Design review of a nanobody against a Neisseriaceae periplasmic protein

An arginine stood out on a helix of the target, a periplasmic protein from Neisseriaceae, offering both a long aliphatic stem for packing and a charged tip for polar contacts. All complexes described here were modeled, and the binding outcomes were predicted from them rather than measured.

Target sequence: MFNAKQRRFLRAAAVSGLLCGQPFLPAAALNIQDFQPNCDIRQLRLSREQYEELRSLRGEYKQAVERLNAQNRHSERARRDHLLRILSSSQFDERLAHRYIGERYETGLQFAEEELGIQYKFYQLLNPQQQRVWVQKCLT

Starting nanobody: EVQLVESGGGLVQPGRSLTLSCAASGFTVSNAIVGWYRQAPGKQRELVAAIKFGNTQYADSVKGRFTISRDNAKNSIYLQMNSLRPEDTALYYCAASVLGPIVDYWGQGTQVTVSS

Folding the sequences together gives this model.
Amino acid sequence: MFNAKQRRFLRAAAVSGLLCGQPFLPAAALNIQDFQPNCDIRQLRLSREQYEELRSLRGEYKQAVERLNAQNRHSERARRDHLLRILSSSQFDERLAHRYIGERYETGLQFAEEELGIQYKFYQLLNPQQQRVWVQKCLT
Amino acid sequence: EVQLVESGGGLVQPGRSLTLSCAASGFTVSNAIVGWYRQAPGKQRELVAAIKFGNTQYADSVKGRFTISRDNAKNSIYLQMNSLRPEDTALYYCAASVLGPIVDYWGQGTQVTVSS
Repeated sequence: MFNAKQRRFLRAAAVSGLLCGQPFLPAAALNIQDFQPNCDIRQLRLSREQYEELRSLRGEYKQAVERLNAQNRHSERARRDHLLRILSSSQFDERLAHRYIGERYETGLQFAEEELGIQYKFYQLLNPQQQRVWVQKCLT
Repeated sequence: EVQLVESGGGLVQPGRSLTLSCAASGFTVSNAIVGWYRQAPGKQRELVAAIKFGNTQYADSVKGRFTISRDNAKNSIYLQMNSLRPEDTALYYCAASVLGPIVDYWGQGTQVTVSS
């Protein structure tokens, strides 16, 4: 038996997602609450050079968010058309359903990989002492 | 460089409404994951509401009563709190993530007290 949270999540998504147009969305792999509440980058006392690298990373993140938003706008009508075809068919088409599900989440997976890559680059620009502080304050 | 400043907290009676504001500087709220956390005395800080790429998330305990929003022109984030209960009493923090999923910045917090 899977745990109660998993079953409750699935039931809640089924009940609420269709009417609000905002189903449960794994569009971003990580939630803000995945990190410790006391995480604050200013505690690292970054050097001027590290702040410049950080500014570049923030630019990368901004562009990743813009790509995600553009892909979501482009895909929206096609996804609704696919869903309508599945629901309106006299028989359930498993191949079309599987394809719809894969396409529904592909953009979110790609963005999650970019997010994690950016977090990796941020960690790697820290010196070993800063890395220890970051782990202590943000990951444990 | 980055600042988050909360305002709008106070003492209110149960059943009333309150709006919290968070003014952001040093980044653009539309390009970040932004949200509200709260911490009651002796308890862990918990997520209340967040905006993530045009989608909103809410803690189960506040769904239907609280609404998060943002105003990109004012570079600000809001939390509308309706039907307030004594258990909503806490220090409320604005938070932002400008490097993806890691929370980069926290505000100082604004106190909300709900009591008769």

Numbering runs sequentially along each chain and follows no antibody scheme. The arginine, target R58, initially met V98, L99 and Y105 of the binder's CDR3. CDR2 reached helical target residues Y61, V65 and F111 and the loop around L30, while the framework lay against target I32, P37 and C39. Each round made one mutation in the parent sequence, meaning the best design up to that point.

Round 1. D104Y replaced a CDR3 aspartate whose backbone was hydrogen-bonded to that of target I41. The variant was predicted to associate about as readily as the parent sequence and was not kept. The tyrosine preserved the backbone bond and lay against target F35 and C39. Elsewhere, binder L99 reached target Y61, while binder Y105 lost its hydrogen bond to target R58, so gains and losses may have canceled.

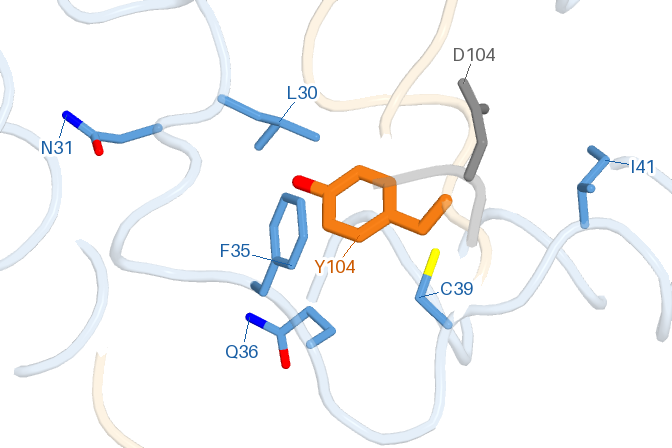
D104Y, with the old side chain in gray, the new one in orange, and target residues including F35, C39 and I41 in blue. Only one of the repeated predictions is pictured each time, with dashes for its possible hydrogen bonds; the text follows the consensus of the predictions, so the two can differ.

Round 2. L99S changed a CDR3 leucine that nestled among target L54, L57, R58 and F122, with its backbone hydrogen-bonded to target Q119. Following this mutation, the target was expected to be bound less well, and leucine stayed. The variant could not be placed reliably, but a small polar serine probably left this largely hydrophobic pocket unfilled.

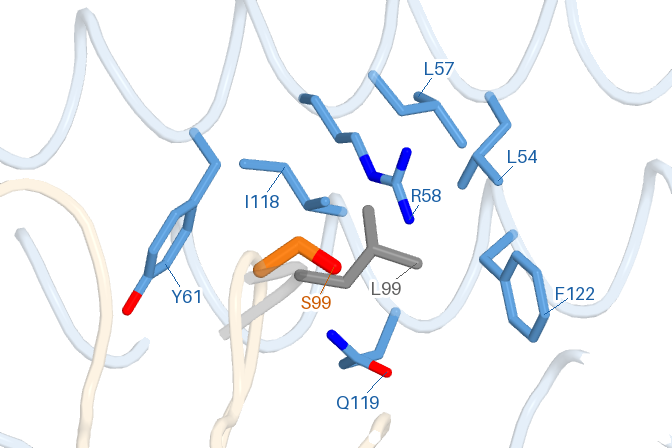
L99S laid onto the parent's pose, with target L54, L57, R58 and F122.

Round 3. N55H put a histidine in CDR2, where asparagine had rested on target loop residue L25. With it in place, the binder roughly matched the parent sequence in predicted binding, and the parent was retained. The modeled pose was too uncertain to explain why the ring was tolerated.

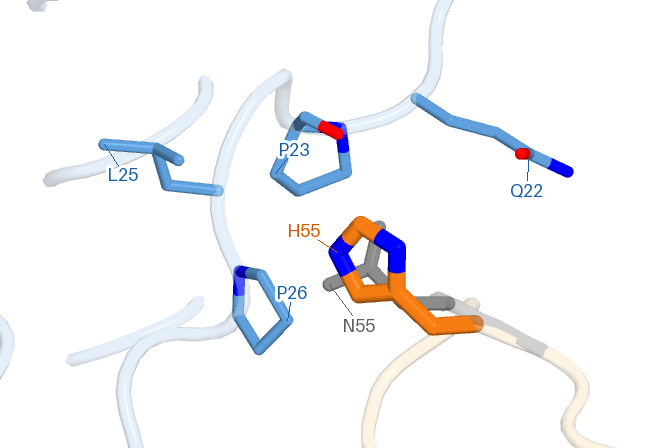
N55H with target Q22, P23, L25 and P26.

Round 4. I33F enlarged a CDR1 residue that only grazed target Y61. For predicted binding, the mutation was essentially neutral, and it was not carried forward. The phenylalanine merely brushed target F35 and Y61, suggesting that its extra bulk buried little additional surface.

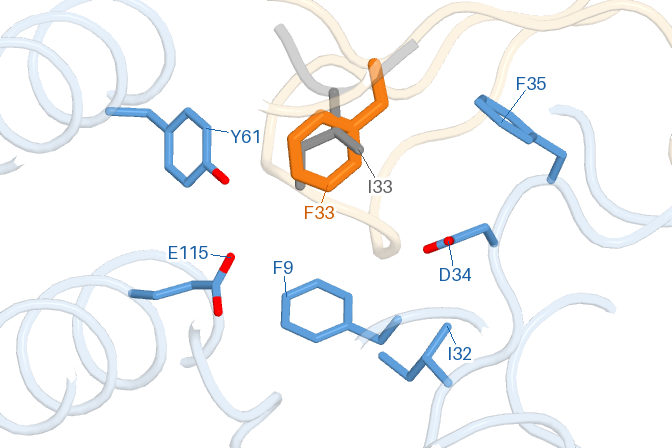
I33F with target I32, F35 and Y61.

Round 5. A50S added a hydroxyl to a CDR2 alanine in marginal contact with target I32. The variant was predicted to associate less readily than the parent sequence and was dropped. No dependable pose emerged, though a polar group beside an isoleucine may have given up water without gaining a hydrogen-bond partner.

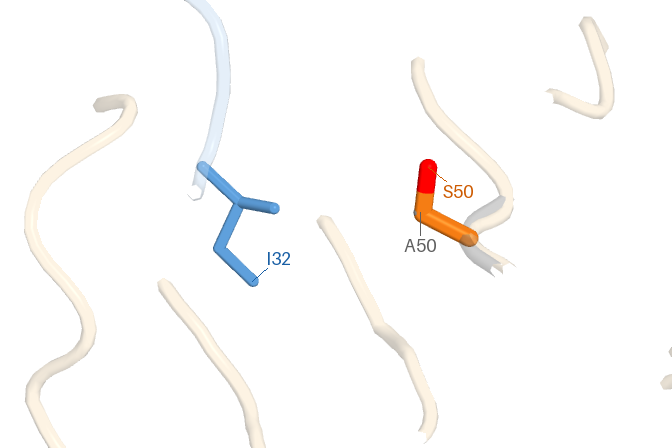
A50S superimposed on the parent's pose, beside target I32.

Round 6. L99N placed an amide at the CDR3 position surrounded by target L54, L57, R58 and F122. After this change, the target was expected to be bound more weakly, so the parent sequence stood. The new contacts could not be assigned with confidence. Because asparagine is much closer to leucine in size than serine is, the two results together suggested a need for hydrophobic character.

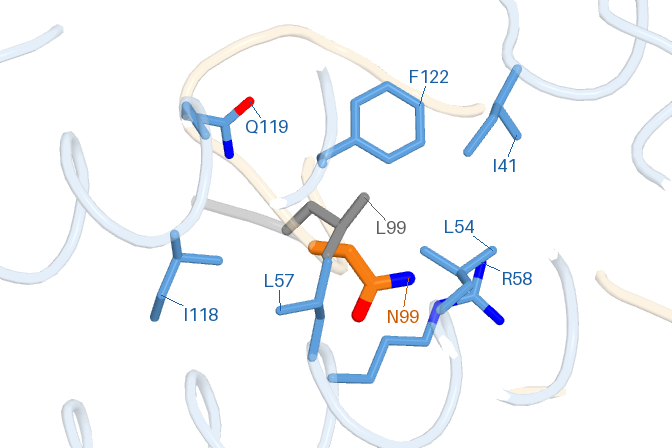
L99N laid onto the parent's pose, with target L54, L57, R58 and F122.

Round 7. P101A removed a CDR3 proline ring that sat against target E115 and Q119. With alanine in place, the binder outperformed the parent sequence in the prediction and became the new parent. The alanine made only light contact with target F35, C39 and Q119, so direct packing did not explain the gain. Releasing proline's backbone constraint may have let the loop settle more favorably.

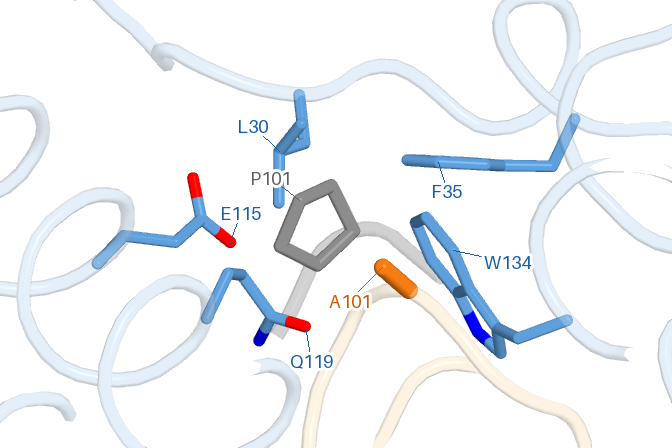
P101A with target F35, E115, Q119 and W134.

Round 8. Y105F took the hydroxyl off a CDR3 tyrosine that was hydrogen-bonded to target R58. As far as computed binding went, the mutation was about neutral, and tyrosine was retained. The phenylalanine had no persistent contact with the target, which implied that the hydrogen bond had contributed little in this parent.

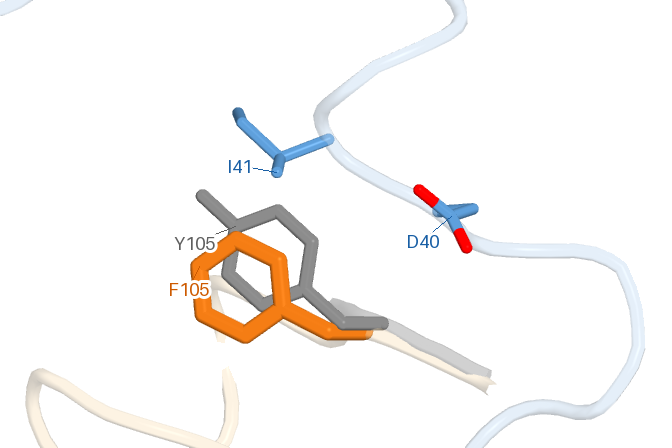
Y105F, with the parent laid onto the new pose, near target D40 and I41.

Round 9. K52V replaced a CDR2 lysine that formed a salt bridge with target E115, hydrogen-bonded to the backbone of target L30 and leaned on target I32. The variant was predicted to associate far less readily than the parent sequence and was discarded. Its placement was uncertain, but a short, uncharged valine could supply neither polar interaction, which probably accounted for the large loss.

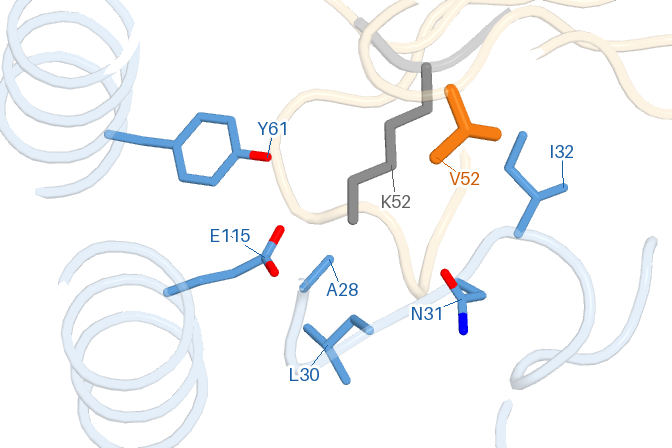
K52V overlaid on the parent's pose, with target L30, I32 and E115.

Round 10. A50I introduced a larger, branched side chain at the CDR2 alanine, which in this parent rested against target I32. Following the mutation, the target was expected to be bound about equally well, and alanine stayed. The isoleucine met the same target residue. Taken with the serine result, this suggested that the position was more sensitive to polarity than to size.

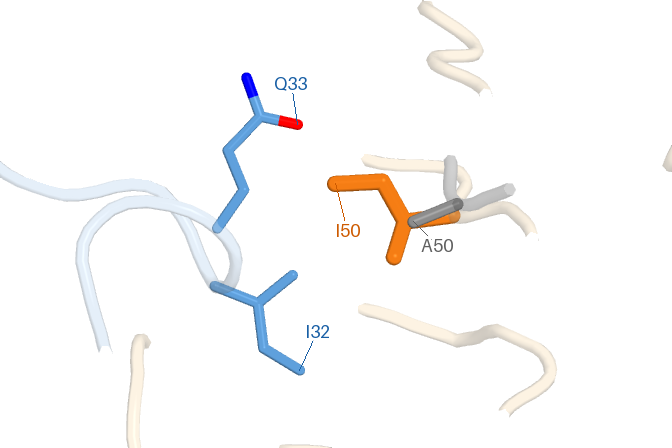
A50I with target I32 and Q33.

Round 11. A101W put an indole where the CDR3 alanine had lightly touched target F35, C39 and Q119. With tryptophan in place, the binder was predicted to underperform the parent sequence and was set aside. Modeling gave no trustworthy arrangement. Since alanine had also ranked above proline, the loop plausibly needed a small residue here to fit against the target.

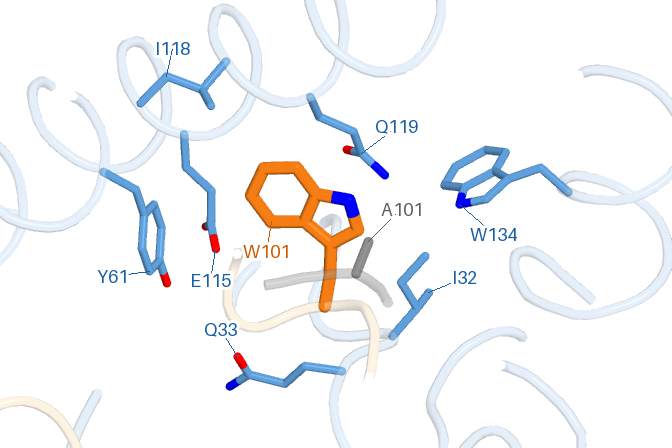
A101W with target Y61, E115, Q119 and W134.

Round 12. V98D brought a negative charge to a CDR3 position where valine lay against target R58. In terms of predicted binding, the mutation was roughly neutral, and it was not adopted. The aspartate kept that contact and added a salt bridge to the arginine. The pose also shifted, bringing binder A101, I102 and D104 against target N31, F35 and I41, respectively. The cost of desolvating the carboxylate may have offset these additions.

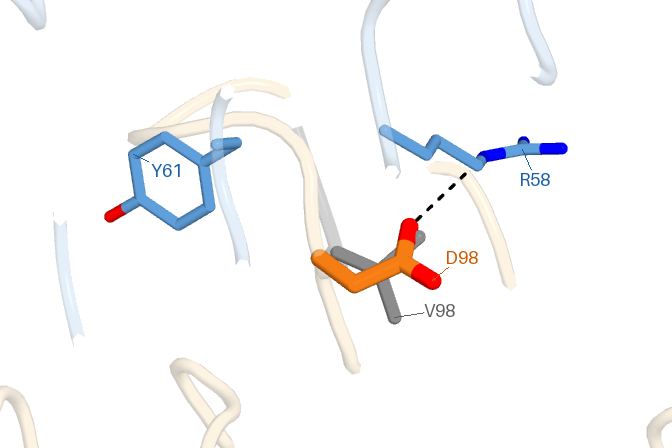
V98D with target R58 and Y61.

Round 13. V98L lengthened the same valine beside target R58 while keeping it aliphatic. The variant was predicted to associate more readily than the parent sequence, and the mutation was carried forward with P101A. The leucine still contacted the arginine, and binder Y105 now packed against it too. The longer side chain probably fitted the arginine's stem more closely.

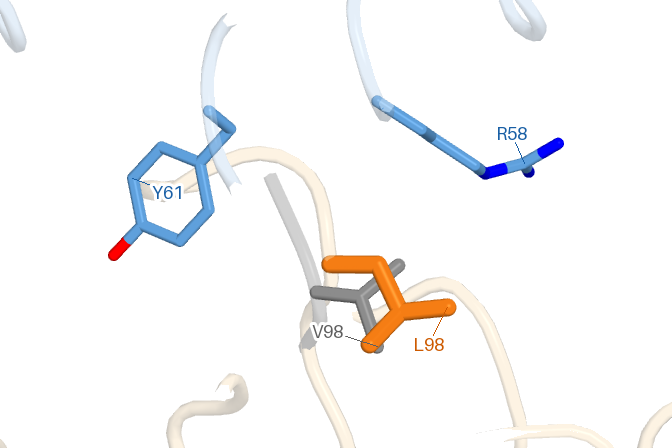
V98L with target R58 and Y61.

Round 14. L98F exchanged that leucine on target R58 for an aromatic residue. After the exchange, the target was expected to be bound less well, and leucine remained. The ring still met the arginine, but binder L99 lost target L57, and contact with target I32 passed from binder K52 and Q57 to binder I33 and L47. The bulkier, more rigid side chain may have nudged the interface into a poorer fit.

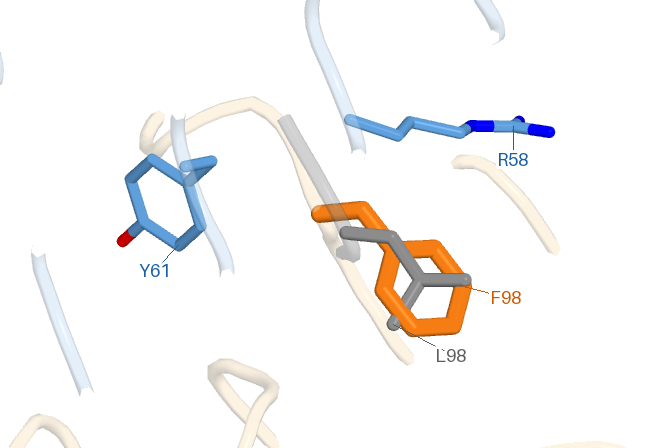
L98F with target R58 and Y61.

Round 15. V34F enlarged a CDR1 valine that had no consistent contact with the target. With phenylalanine in place, the binder surpassed the parent sequence in predicted binding and replaced it. The ring only skimmed target I32. Binder I33, L47 and L99 gained contacts with target I32, Q33 and Y61, respectively, while binder A50, K52 and Q57 lost theirs with target I32. The benefit was probably indirect, perhaps arising from altered packing within the nanobody.

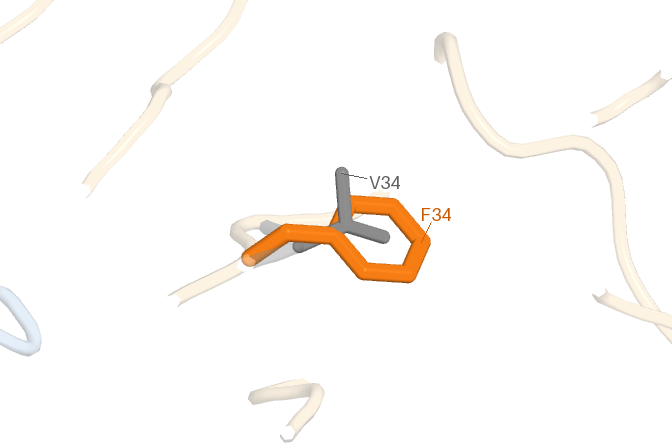
V34F, with no target residue close enough to be drawn.

Round 16. L98G removed the CDR3 side chain that lay along target R58. For computed binding, the mutation was strongly detrimental, and it was rejected. Glycine scarcely reached target R58 and Y61. Binder L99 lost target Y61, and binder G100 lost its backbone hydrogen bond to target Q119. Contacts regained around target L30 and I32 apparently could not compensate for the missing packing and a more flexible loop.

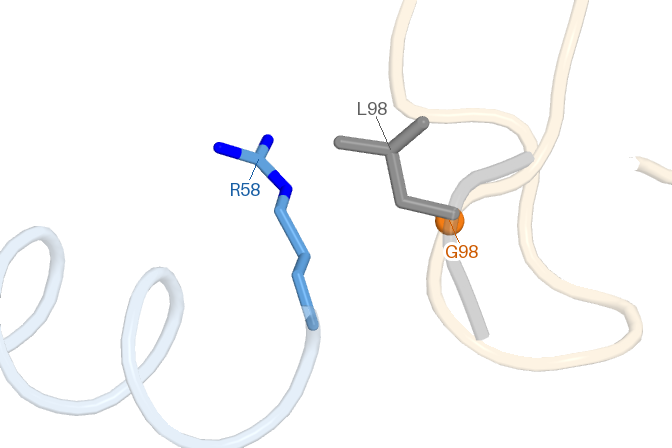
L98G with target R58.

Round 17. F53G stripped CDR2 of a ring that sat against target Y61, V65 and F111. The variant was predicted to associate far less readily than the parent sequence, which was kept. No reliable pose was obtained, but leaving this aromatic and aliphatic patch uncovered was the likely cause.

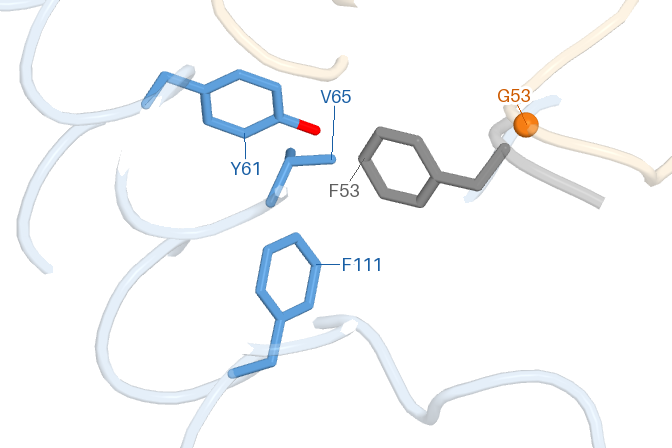
F53G laid onto the parent's pose, with target Y61, V65 and F111.

Round 18. D104N neutralized the CDR3 aspartate, which by now formed a salt bridge with target R58. Following this mutation, the target was expected to be bound far more weakly, and aspartate stayed. The pose shifted, with the asparagine touching target C39 and pairing backbone to backbone with target I41. Binder A101 left target Q119, F122 and W134 for L30 and F35. The charge probably helped hold CDR3 in position. The salt bridge had been absent in round 1, which could explain why tyrosine was tolerated then.

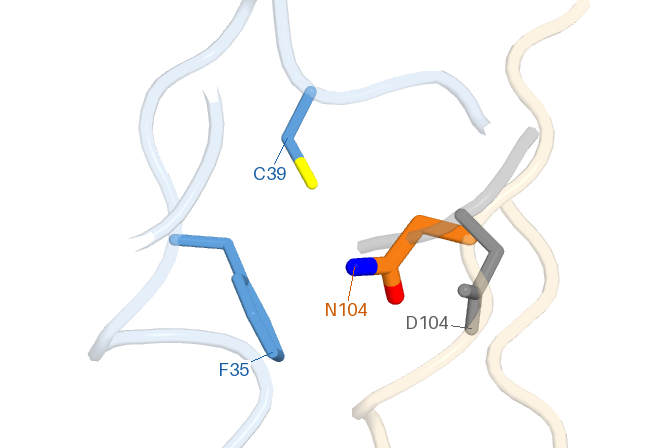
D104N, with the parent laid onto the new pose, near target F35 and C39.

The best design was the round 15 variant, carrying V34F, V98L and P101A. It ranked far above the starting nanobody in predicted binding, and its interface was modeled with moderate confidence.

Final sequence: EVQLVESGGGLVQPGRSLTLSCAASGFTVSNAIFGWYRQAPGKQRELVAAIKFGNTQYADSVKGRFTISRDNAKNSIYLQMNSLRPEDTALYYCAASLLGAIVDYWGQGTQVTVSS

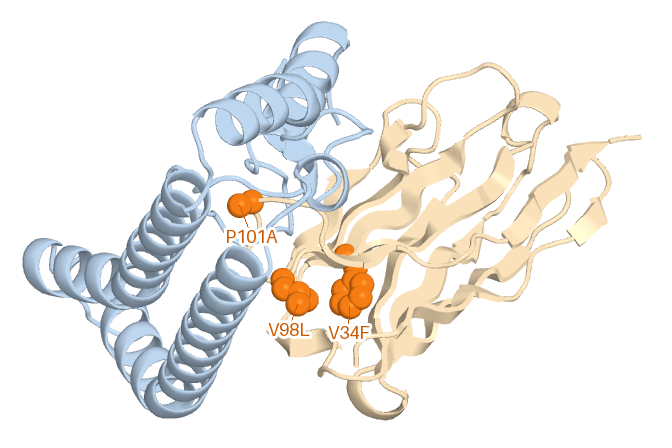
The whole final complex, with the target in pale blue, the binder in pale orange, and the side chains changed by V34F, V98L and P101A as orange spheres.

The predictions favored hydrophobic coverage of the target's helices. Binder L99 occupied the pocket formed by target L57, R58, Y61 and F122, and binder F53 covered target Y61, V65 and F111. At binder position 98, a medium-sized aliphatic side chain suited target R58 best. Two charge pairs accompanied this packing, binder K52 with target E115 and binder D104 with target R58, although the second appeared only as the design changed.

They also favored alanine at binder position 101 and phenylalanine at 34, both probably for their effect on how the loops sat. In the final model, the CDR3 backbone was hydrogen-bonded to target C39, I41, Q119 and W134. Binder positions 33, 55 and 105 each tolerated the one substitution tried, and position 50 accepted a larger nonpolar residue. The predictions argued against polar residues at binder positions 50 and 99, aromatic bulk at 98 and 101, glycine at 53 and 98, and removing the charge at 52 or 104 once it was paired with the target.